A leucine near the end of a target helix stood out in this site, because both the first and third helices of the starting binder rested against it. The target was an antitoxin VbhA domain-containing protein from Hymenobacter, and the binder was a 94-residue minibinder. All structures and effects on binding described here were computed, not measured in a laboratory.

Target sequence: MQVPTFALAAAGLTSEQLRARQERERHASNSVSILMSNGPAPSEEVMALMQRYVDGELTLDQVDELNRARLQATYGTPASTEQ

Starting binder: DEEEERLIERLNSIFLKLLIEVDRIKSAIKGEANRKTNRKKYRKGIRKKQKRVKELKGIAKKDKSELAESVQKIFKKLEKLLDKLMALIDEIED

The two are predicted to dock like this:
Amino acid sequence: MQVPTFALAAAGLTSEQLRARQERERHASNSVSILMSNGPAPSEEVMALMQRYVDGELTLDQVDELNRARLQATYGTPASTEQ
Amino acid sequence: DEEEERLIERLNSIFLKLLIEVDRIKSAIKGEANRKTNRKKYRKGIRKKQKRVKELKGIAKKDKSELAESVQKIFKKLEKLLDKLMALIDEIED
Repeated sequence: MQVPTFALAAAGLTSEQLRARQERERHASNSVSILMSNGPAPSEEVMALMQRYVDGELTLDQVDELNRARLQATYGTPASTEQ
Repeated sequence: DEEEERLIERLNSIFLKLLIEVDRIKSAIKGEANRKTNRKKYRKGIRKKQKRVKELKGIAKKDKSELAESVQKIFKKLEKLLDKLMALIDEIED
């Protein structure tokens, strides 16, 4: 029920690239499972960013920045400094 | 309500980043057994995460929404994971 699923790796990756992707996928899957066991599931938008992290397109810092920008576009500027 | 939805989205993003970073440190420690110099690097990184979790936990205590229980459970899980990583570092052979 709570097993996160990410898209399959693109064809043509080297063994090193595939291993690195498998590690990112493992870390992302483990973390999503912990989150879902303790609270609300991540949104489709957050999971799309996680897919890009798994695929090596984005770093974690870039995922965090893109998500903050998305929230600002959707909800406007935060009302407090708690951001 | 919109303010709660934004908070859920922000918290999930923050928690995912922290959880992934902790899981990556765990994998790095297990892959680099028997390295003294890396032990100091890992301790420094773990203490930085412990401080960040403590800061966020303090901010979250002001929140009295229905999310408070879930948030505290996740912080407690992060604290336990970080404590276990410190213990793993103590097992690294000199």

Each variant was made from the incumbent, the best design at that point. All substitutions were in the binder.

## Variant 1: Leu16

Tryptophan was put in place of Leu16, a first-helix residue lying against target Ser31, Val32, Leu35, Pro42 and Met50. With this substitution, engagement with the target was predicted to be preserved. The indole kept those neighbours, reached target Phe6, Ala28, Val46 and Met47, and hydrogen-bonded to the Ala28 backbone. The hydrophobic pocket apparently admitted the ring without rewarding it, and leucine stayed.

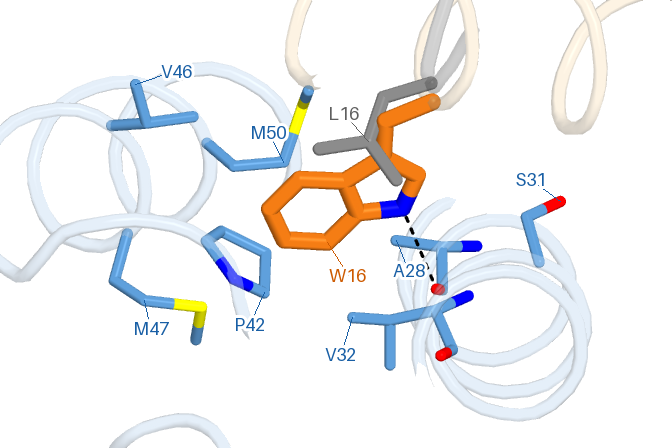
Tryptophan (orange) in place of Leu16 (gray), with target residues including Ala28, Val32, Pro42 and Met50 in blue. Each close-up shows one of several predicted models, with close polar atoms joined by dashes; the description keeps to bonds found in a majority of the models.

## Variant 2: Glu4

Lysine was introduced in place of Glu4, which had no steady target contact at the start of the first helix. The predicted affinity roughly equalled that of the incumbent. Lysine found no partner either, so the charge reversal probably lay too far away to matter. It was not kept.

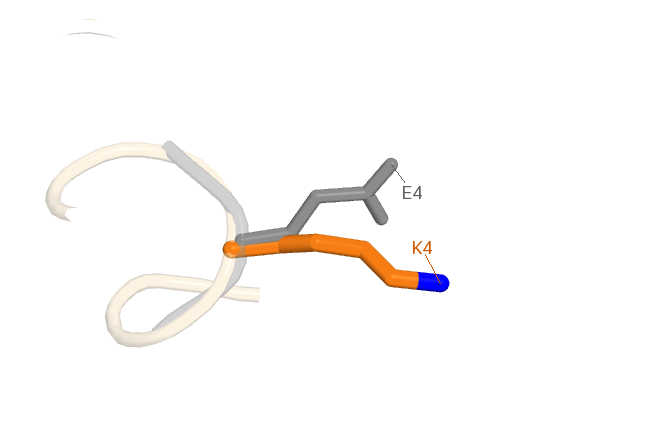
Lysine in place of Glu4, with no target residue near enough to be drawn.

## Variant 3: Asn12

This variant had glutamine in place of Asn12, which touched target Leu35 and hydrogen-bonded to the loop backbone at Pro40 and Ala41. It was modelled as the stronger binder and became the incumbent. Glutamine retained the Leu35 contact and the Pro40 bond, but not the Ala41 bond. Binder Phe15 now met target Ile34, while hydrogen bonds to target Ser31 and Arg26 disappeared. The longer amide may have let the helix settle more favourably, although the contacts gave no clear explanation.

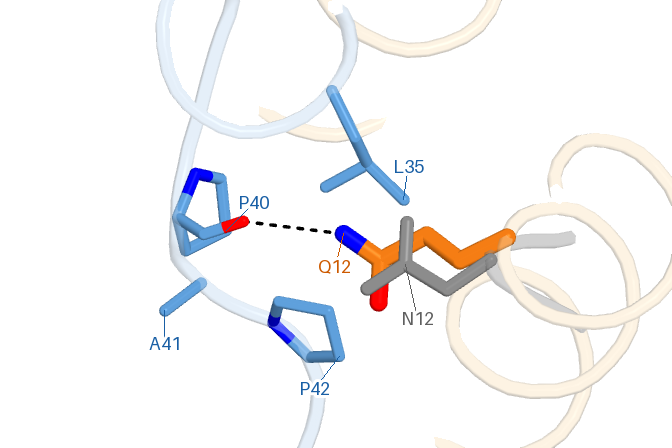
Glutamine in place of Asn12, beside target Leu35, Pro40, Ala41 and Pro42.

## Variant 4: Leu19

Alanine was tried in place of Leu19, which rested on target Ser31 and Ile34. The variant kept its predicted affinity and was not adopted. Alanine reached only Ser31, to which the backbone of binder Ile20 regained a hydrogen bond. The leucine's contact with Ile34 therefore seemed dispensable.

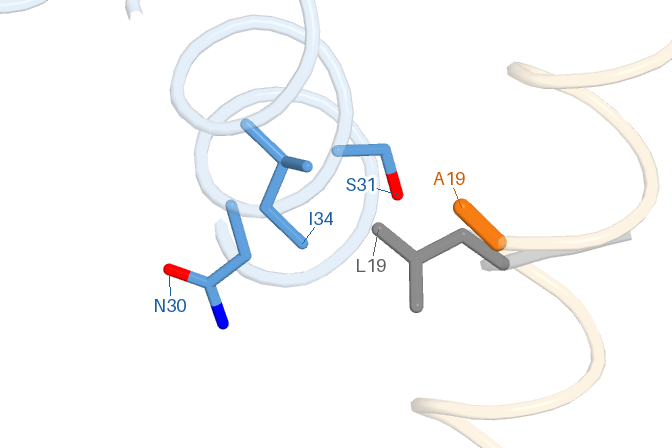
Alanine in place of Leu19, near target Asn30, Ser31 and Ile34.

## Variant 5: Leu16 and Arg24

Tryptophan in place of the pocket residue Leu16 was combined with alanine in place of Arg24, which lay against target His27 and Leu60. Much weaker binding was computed, and the incumbent stood. Tryptophan filled the pocket much as before, alanine lost Leu60, and binder Ser27 lost its hydrogen bond to target His27. Since tryptophan alone had been tolerated in the starting design, the cost could have come from Ala24, the pairing or the Gln12 background.

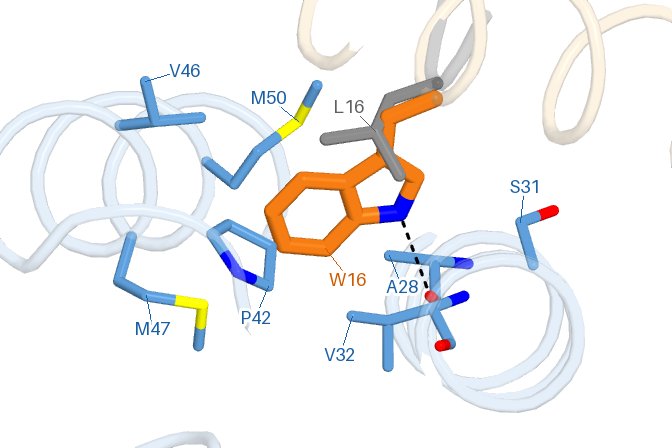
Tryptophan in place of Leu16, among target residues including Val32, Val46, Met47 and Met50.

## Variant 6: Leu19 and Ile74

Phenylalanine in place of Leu19, next to target Ser31 and Ile34, accompanied glutamate in place of Ile74, a third-helix residue touching target Leu35 and Asn38. Engagement was expected to remain about the same, and neither substitution was carried forward. Phenylalanine added target Asn30, and glutamate hydrogen-bonded to target Ser37 and Asn38. The cost of partly burying a carboxylate may have offset the new bonds.

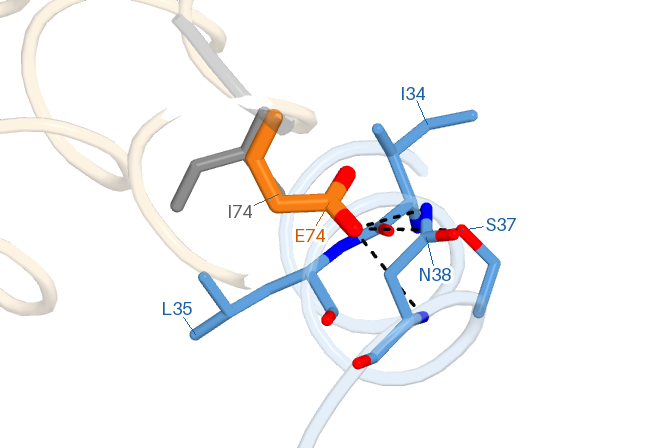
Glutamate in place of Ile74, facing target Ile34, Leu35, Ser37 and Asn38.

## Variant 7: Asp23 and Ile74

Phenylalanine was put in place of Asp23, which touched target His27 and hydrogen-bonded to Asn30, and asparagine in place of Ile74, beside target Leu35 and Asn38. The predicted affinity exceeded that of the incumbent, and both substitutions were carried forward alongside Gln12.

The ring lay along the target helix over His27, Asn30, Ser31 and Ile34. Asparagine hydrogen-bonded to target Asn38 and the Leu35 backbone, while binder Ser70 and Lys77 gained bonds to the target's Asn38 backbone and Ser37, respectively. Broader packing and neutral hydrogen bonding at the helix end were both plausible contributors, but neither substitution was tested alone.

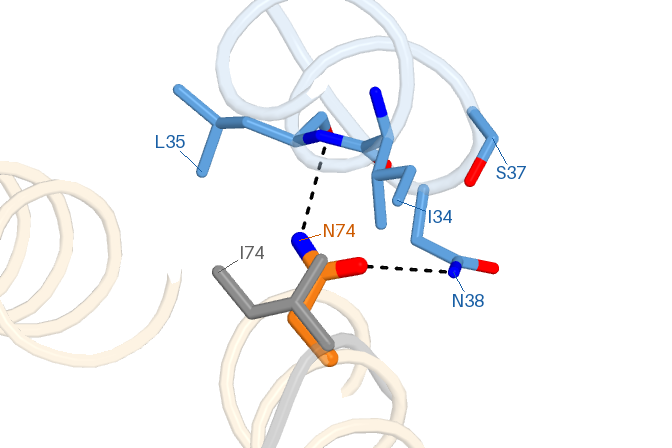
Asparagine in place of Ile74, facing target Ile34, Leu35, Ser37 and Asn38.

## Variant 8: Leu16

The new incumbent received phenylalanine in place of Leu16, which now touched target Ser31, Val32, Leu35 and Pro42. The variant was modelled as the weaker binder and was set aside. The ring reached target Val46 and Met50 but left Leu35, as did binder Gln12, and binder Glu9 lost its hydrogen bond to target Ser43. The rigid ring may have disturbed the seating of the first helix.

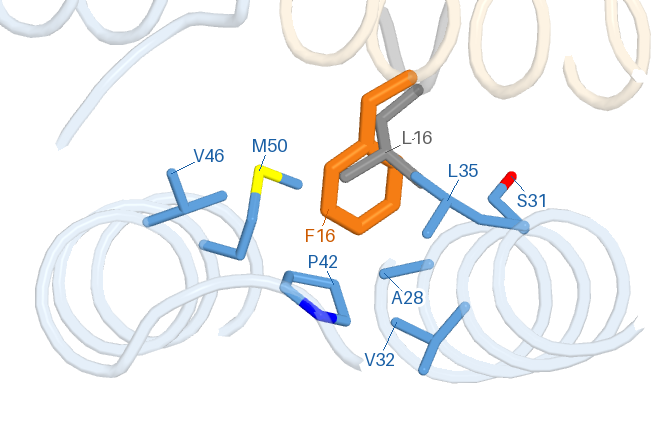
Phenylalanine in place of Leu16, with target residues including Leu35, Pro42, Val46 and Met50.

## Variant 9: Glu2 and Leu16

Arginine in place of Glu2, which leaned on target Tyr75, was paired with phenylalanine in place of Leu16 in the hydrophobic pocket. The variant lost predicted affinity and was dropped. Arginine kept Tyr75 and hydrogen-bonded to the target's Thr74 backbone. Phenylalanine retained target Leu35 this time, but binder Glu9 and Gln12 lost the same contacts as in the preceding variant, suggesting that the ring was again responsible.

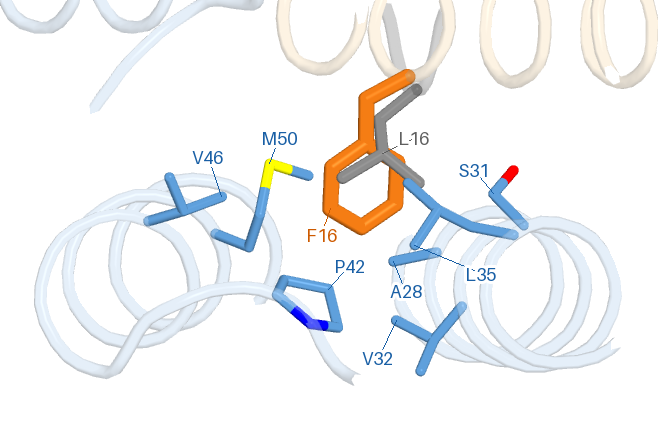
Phenylalanine in place of Leu16, near target residues including Ser31, Val32, Leu35 and Pro42.

## Variant 10: Arg10 and Ser27

Valine was set in place of Arg10, and aspartate in place of Ser27. The arginine had formed a salt bridge with target Asp64, lain against Arg68 and Leu71, and hydrogen-bonded to the Gln83 backbone; the serine had bonded to target Glu23 and His27. Weaker binding was computed, and neither was kept. Valine touched only target Arg70 and Leu71, while aspartate gained a salt bridge with target Arg26. Losing the arginine's polar contacts may have outweighed that gain.

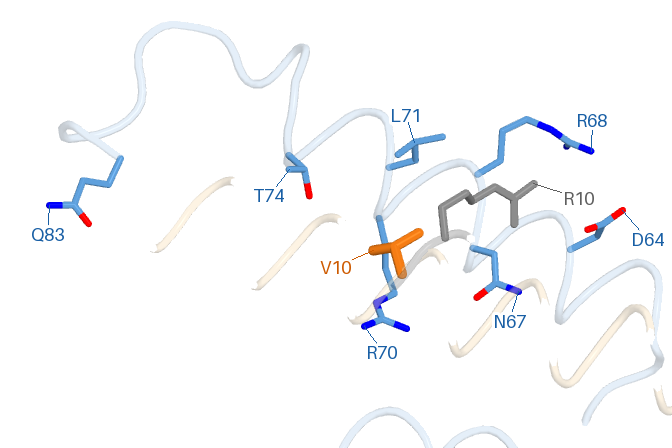
Valine in place of Arg10, with target residues including Asp64, Arg68, Arg70 and Leu71.

## Variant 11: Arg10

Valine in place of Arg10, the partner of target Asp64, was next examined alone. Engagement was predicted to be impaired, so arginine remained. Valine only grazed target Leu71 and could replace neither the salt bridge nor the bond to target Gln83. The position appeared to favour a long cationic side chain, despite the nearby positive charge of target Arg68.

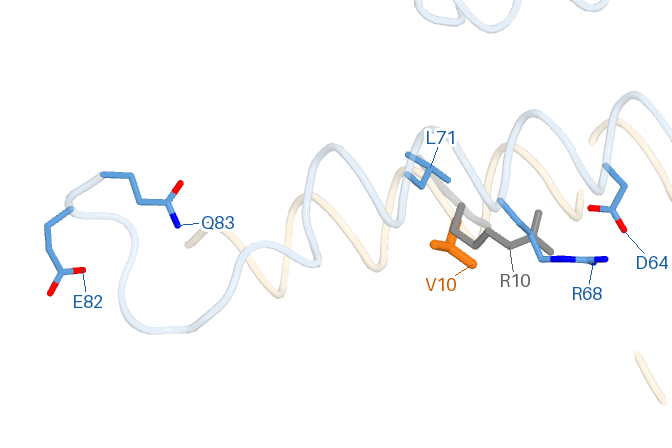
Valine in place of Arg10, with target Asp64, Arg68, Leu71, Glu82 and Gln83.

## Variant 12: Glu2

Arginine in place of Glu2, beside target Tyr75, was also tried alone. Its computed affinity about matched that of the incumbent, which was retained. Arginine again touched Tyr75 and bonded to the target's Thr74 backbone, but a bond at the helix tip was probably too exposed to add much. This supported phenylalanine as the source of the loss in variant 9.

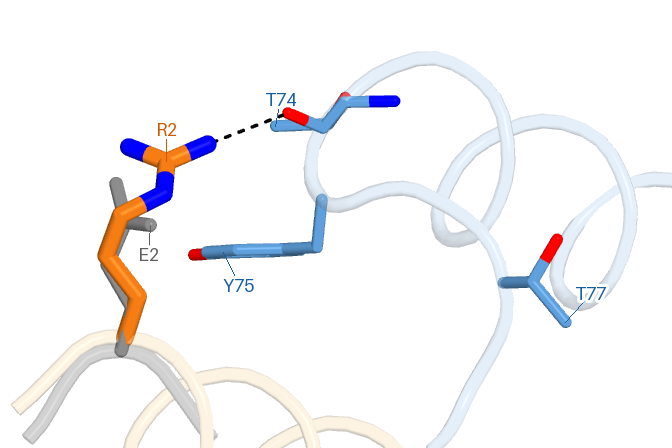
Arginine in place of Glu2, near target Thr74, Tyr75 and Thr77.

## Variant 13: Arg24

This variant carried alanine in place of Arg24, which by now touched only target His27. It was modelled as neither stronger nor weaker and was not adopted. Alanine scarcely reached His27, and binder Lys17 gained contact with target Leu60. Arginine seemed expendable here, although it might have mattered more in the parent of variant 5, where it also met Leu60.

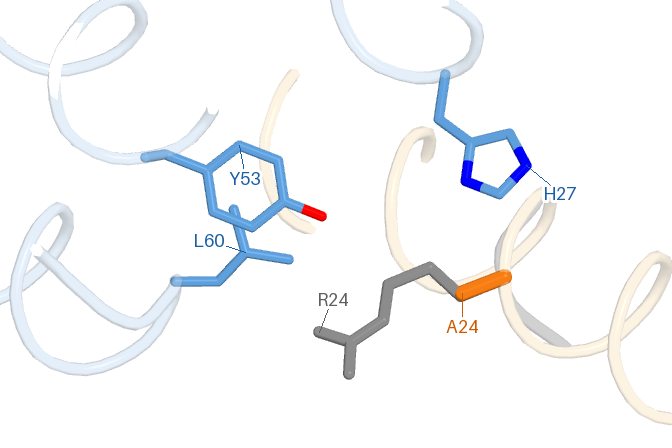
Alanine in place of Arg24, with target His27, Tyr53 and Leu60.

## Variant 14: Leu67

Lysine was put in place of Leu67, a third-helix residue resting on target Pro40. The variant held its predicted affinity, leaving the incumbent unchanged. Lysine made no lasting target contact, which suggested that this peripheral packing against the loop contributed little.

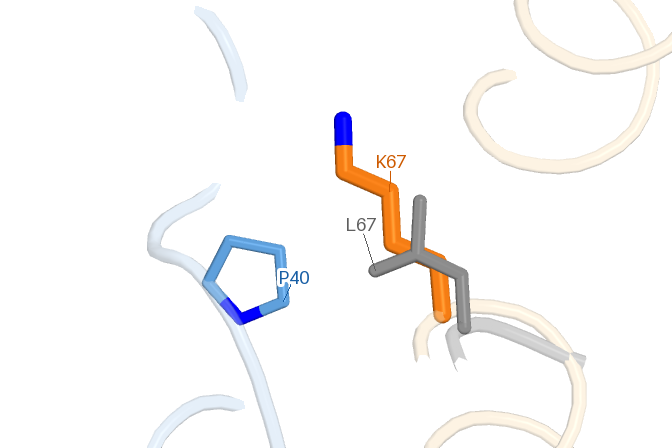
Lysine in place of Leu67, near target Pro40.

## Variant 15: Ser13 and Glu21

Valine in place of Ser13, which touched target Asn67, was combined with arginine in place of Glu21, which sat near the similarly charged target Asp61. Binding was computed to be weaker, and the pair was discarded. Valine added target Val46, while arginine met target Leu60 and formed a salt bridge with Asp61. However, binder Leu16 lost target Pro42, and binder Ile20 lost target Met50. Altered core packing may have outweighed the better charge pairing, but the cause was uncertain.

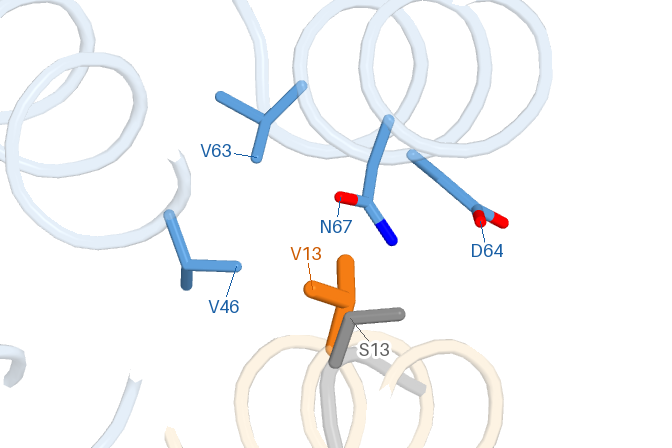
Valine in place of Ser13, among target Val46, Val63, Asp64 and Asn67.

## Variant 16: Ile20

Valine was introduced in place of Ile20, which nestled among target His27, Ala28, Met50, Tyr53 and Leu60. Engagement was predicted to be preserved, and isoleucine stayed. Valine gave up Ala28 and Met50 but kept the others, and its backbone hydrogen-bonded to target Ser31. A smaller branched hydrophobe apparently sufficed.

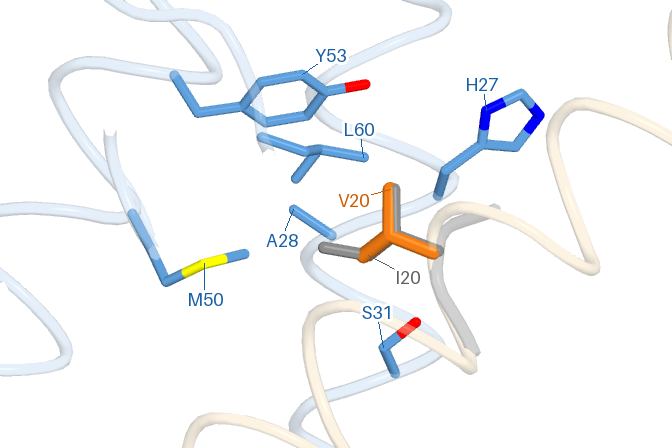
Valine in place of Ile20, with target residues including His27, Met50, Tyr53 and Leu60.

## Variant 17: Ser13 and Arg24

Valine in place of Ser13, next to target Asn67, was paired with alanine in place of Arg24, next to target His27. The predicted affinity was about level with that of the incumbent, and neither was adopted. Valine again reached target Val46, and alanine only brushed His27. Binder Leu16 again lost target Pro42, so that change alone could not explain variant 15. Arg21 became the likelier cause there, although it was never isolated.

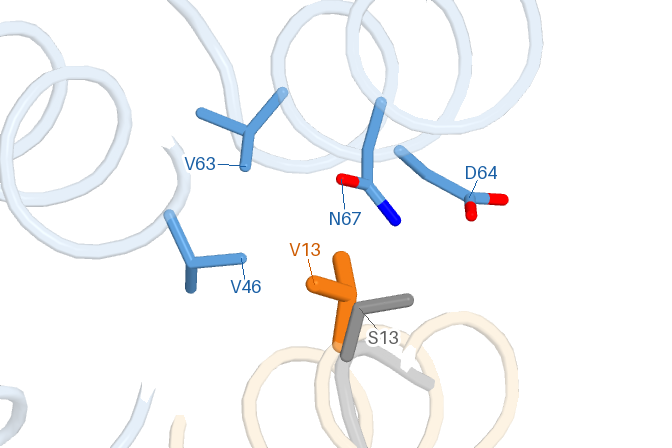
Valine in place of Ser13, beside target Val46, Val63, Asp64 and Asn67.

## The final design and the target's preferences

The best design was variant 7, with glutamine in place of Asn12, phenylalanine in place of Asp23 and asparagine in place of Ile74. It was predicted to bind far better than the starting design, with a confidently modelled interface.

Final binder: DEEEERLIERLQSIFLKLLIEVFRIKSAIKGEANRKTNRKKYRKGIRKKQKRVKELKGIAKKDKSELAESVQKNFKKLEKLLDKLMALIDEIED

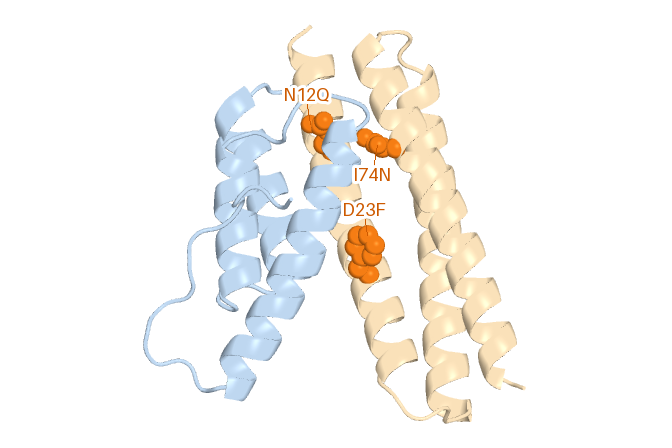
The final complex, with the target in pale blue, the binder in pale orange and side chains that differed from the start as orange spheres.

The predictions favoured a binder whose first helix carried the interface on a hydrophobic face. That meant leucine at position 16 against target Val32, Leu35 and Pro42, and isoleucine or valine at 20 against target Tyr53 and Leu60. Alongside this core, they favoured arginine at 10 for target Asp64 and glutamine at 12 for the target's Pro40 backbone. Phenylalanine at 23 and asparagine at 74 were favoured as a pair, the ring covering the target helix and the amide bonding at its end.

Binder positions 2, 4, 19 and 67 tolerated substitution without predicted benefit, as did 24 in the final background. The predictions argued against phenylalanine at 16, valine at 10, tryptophan at 16 combined with alanine at 24, and arginine at 21 combined with valine at 13. Extra bulk or a new salt bridge was no assurance of tighter predicted binding when existing contacts were lost in exchange.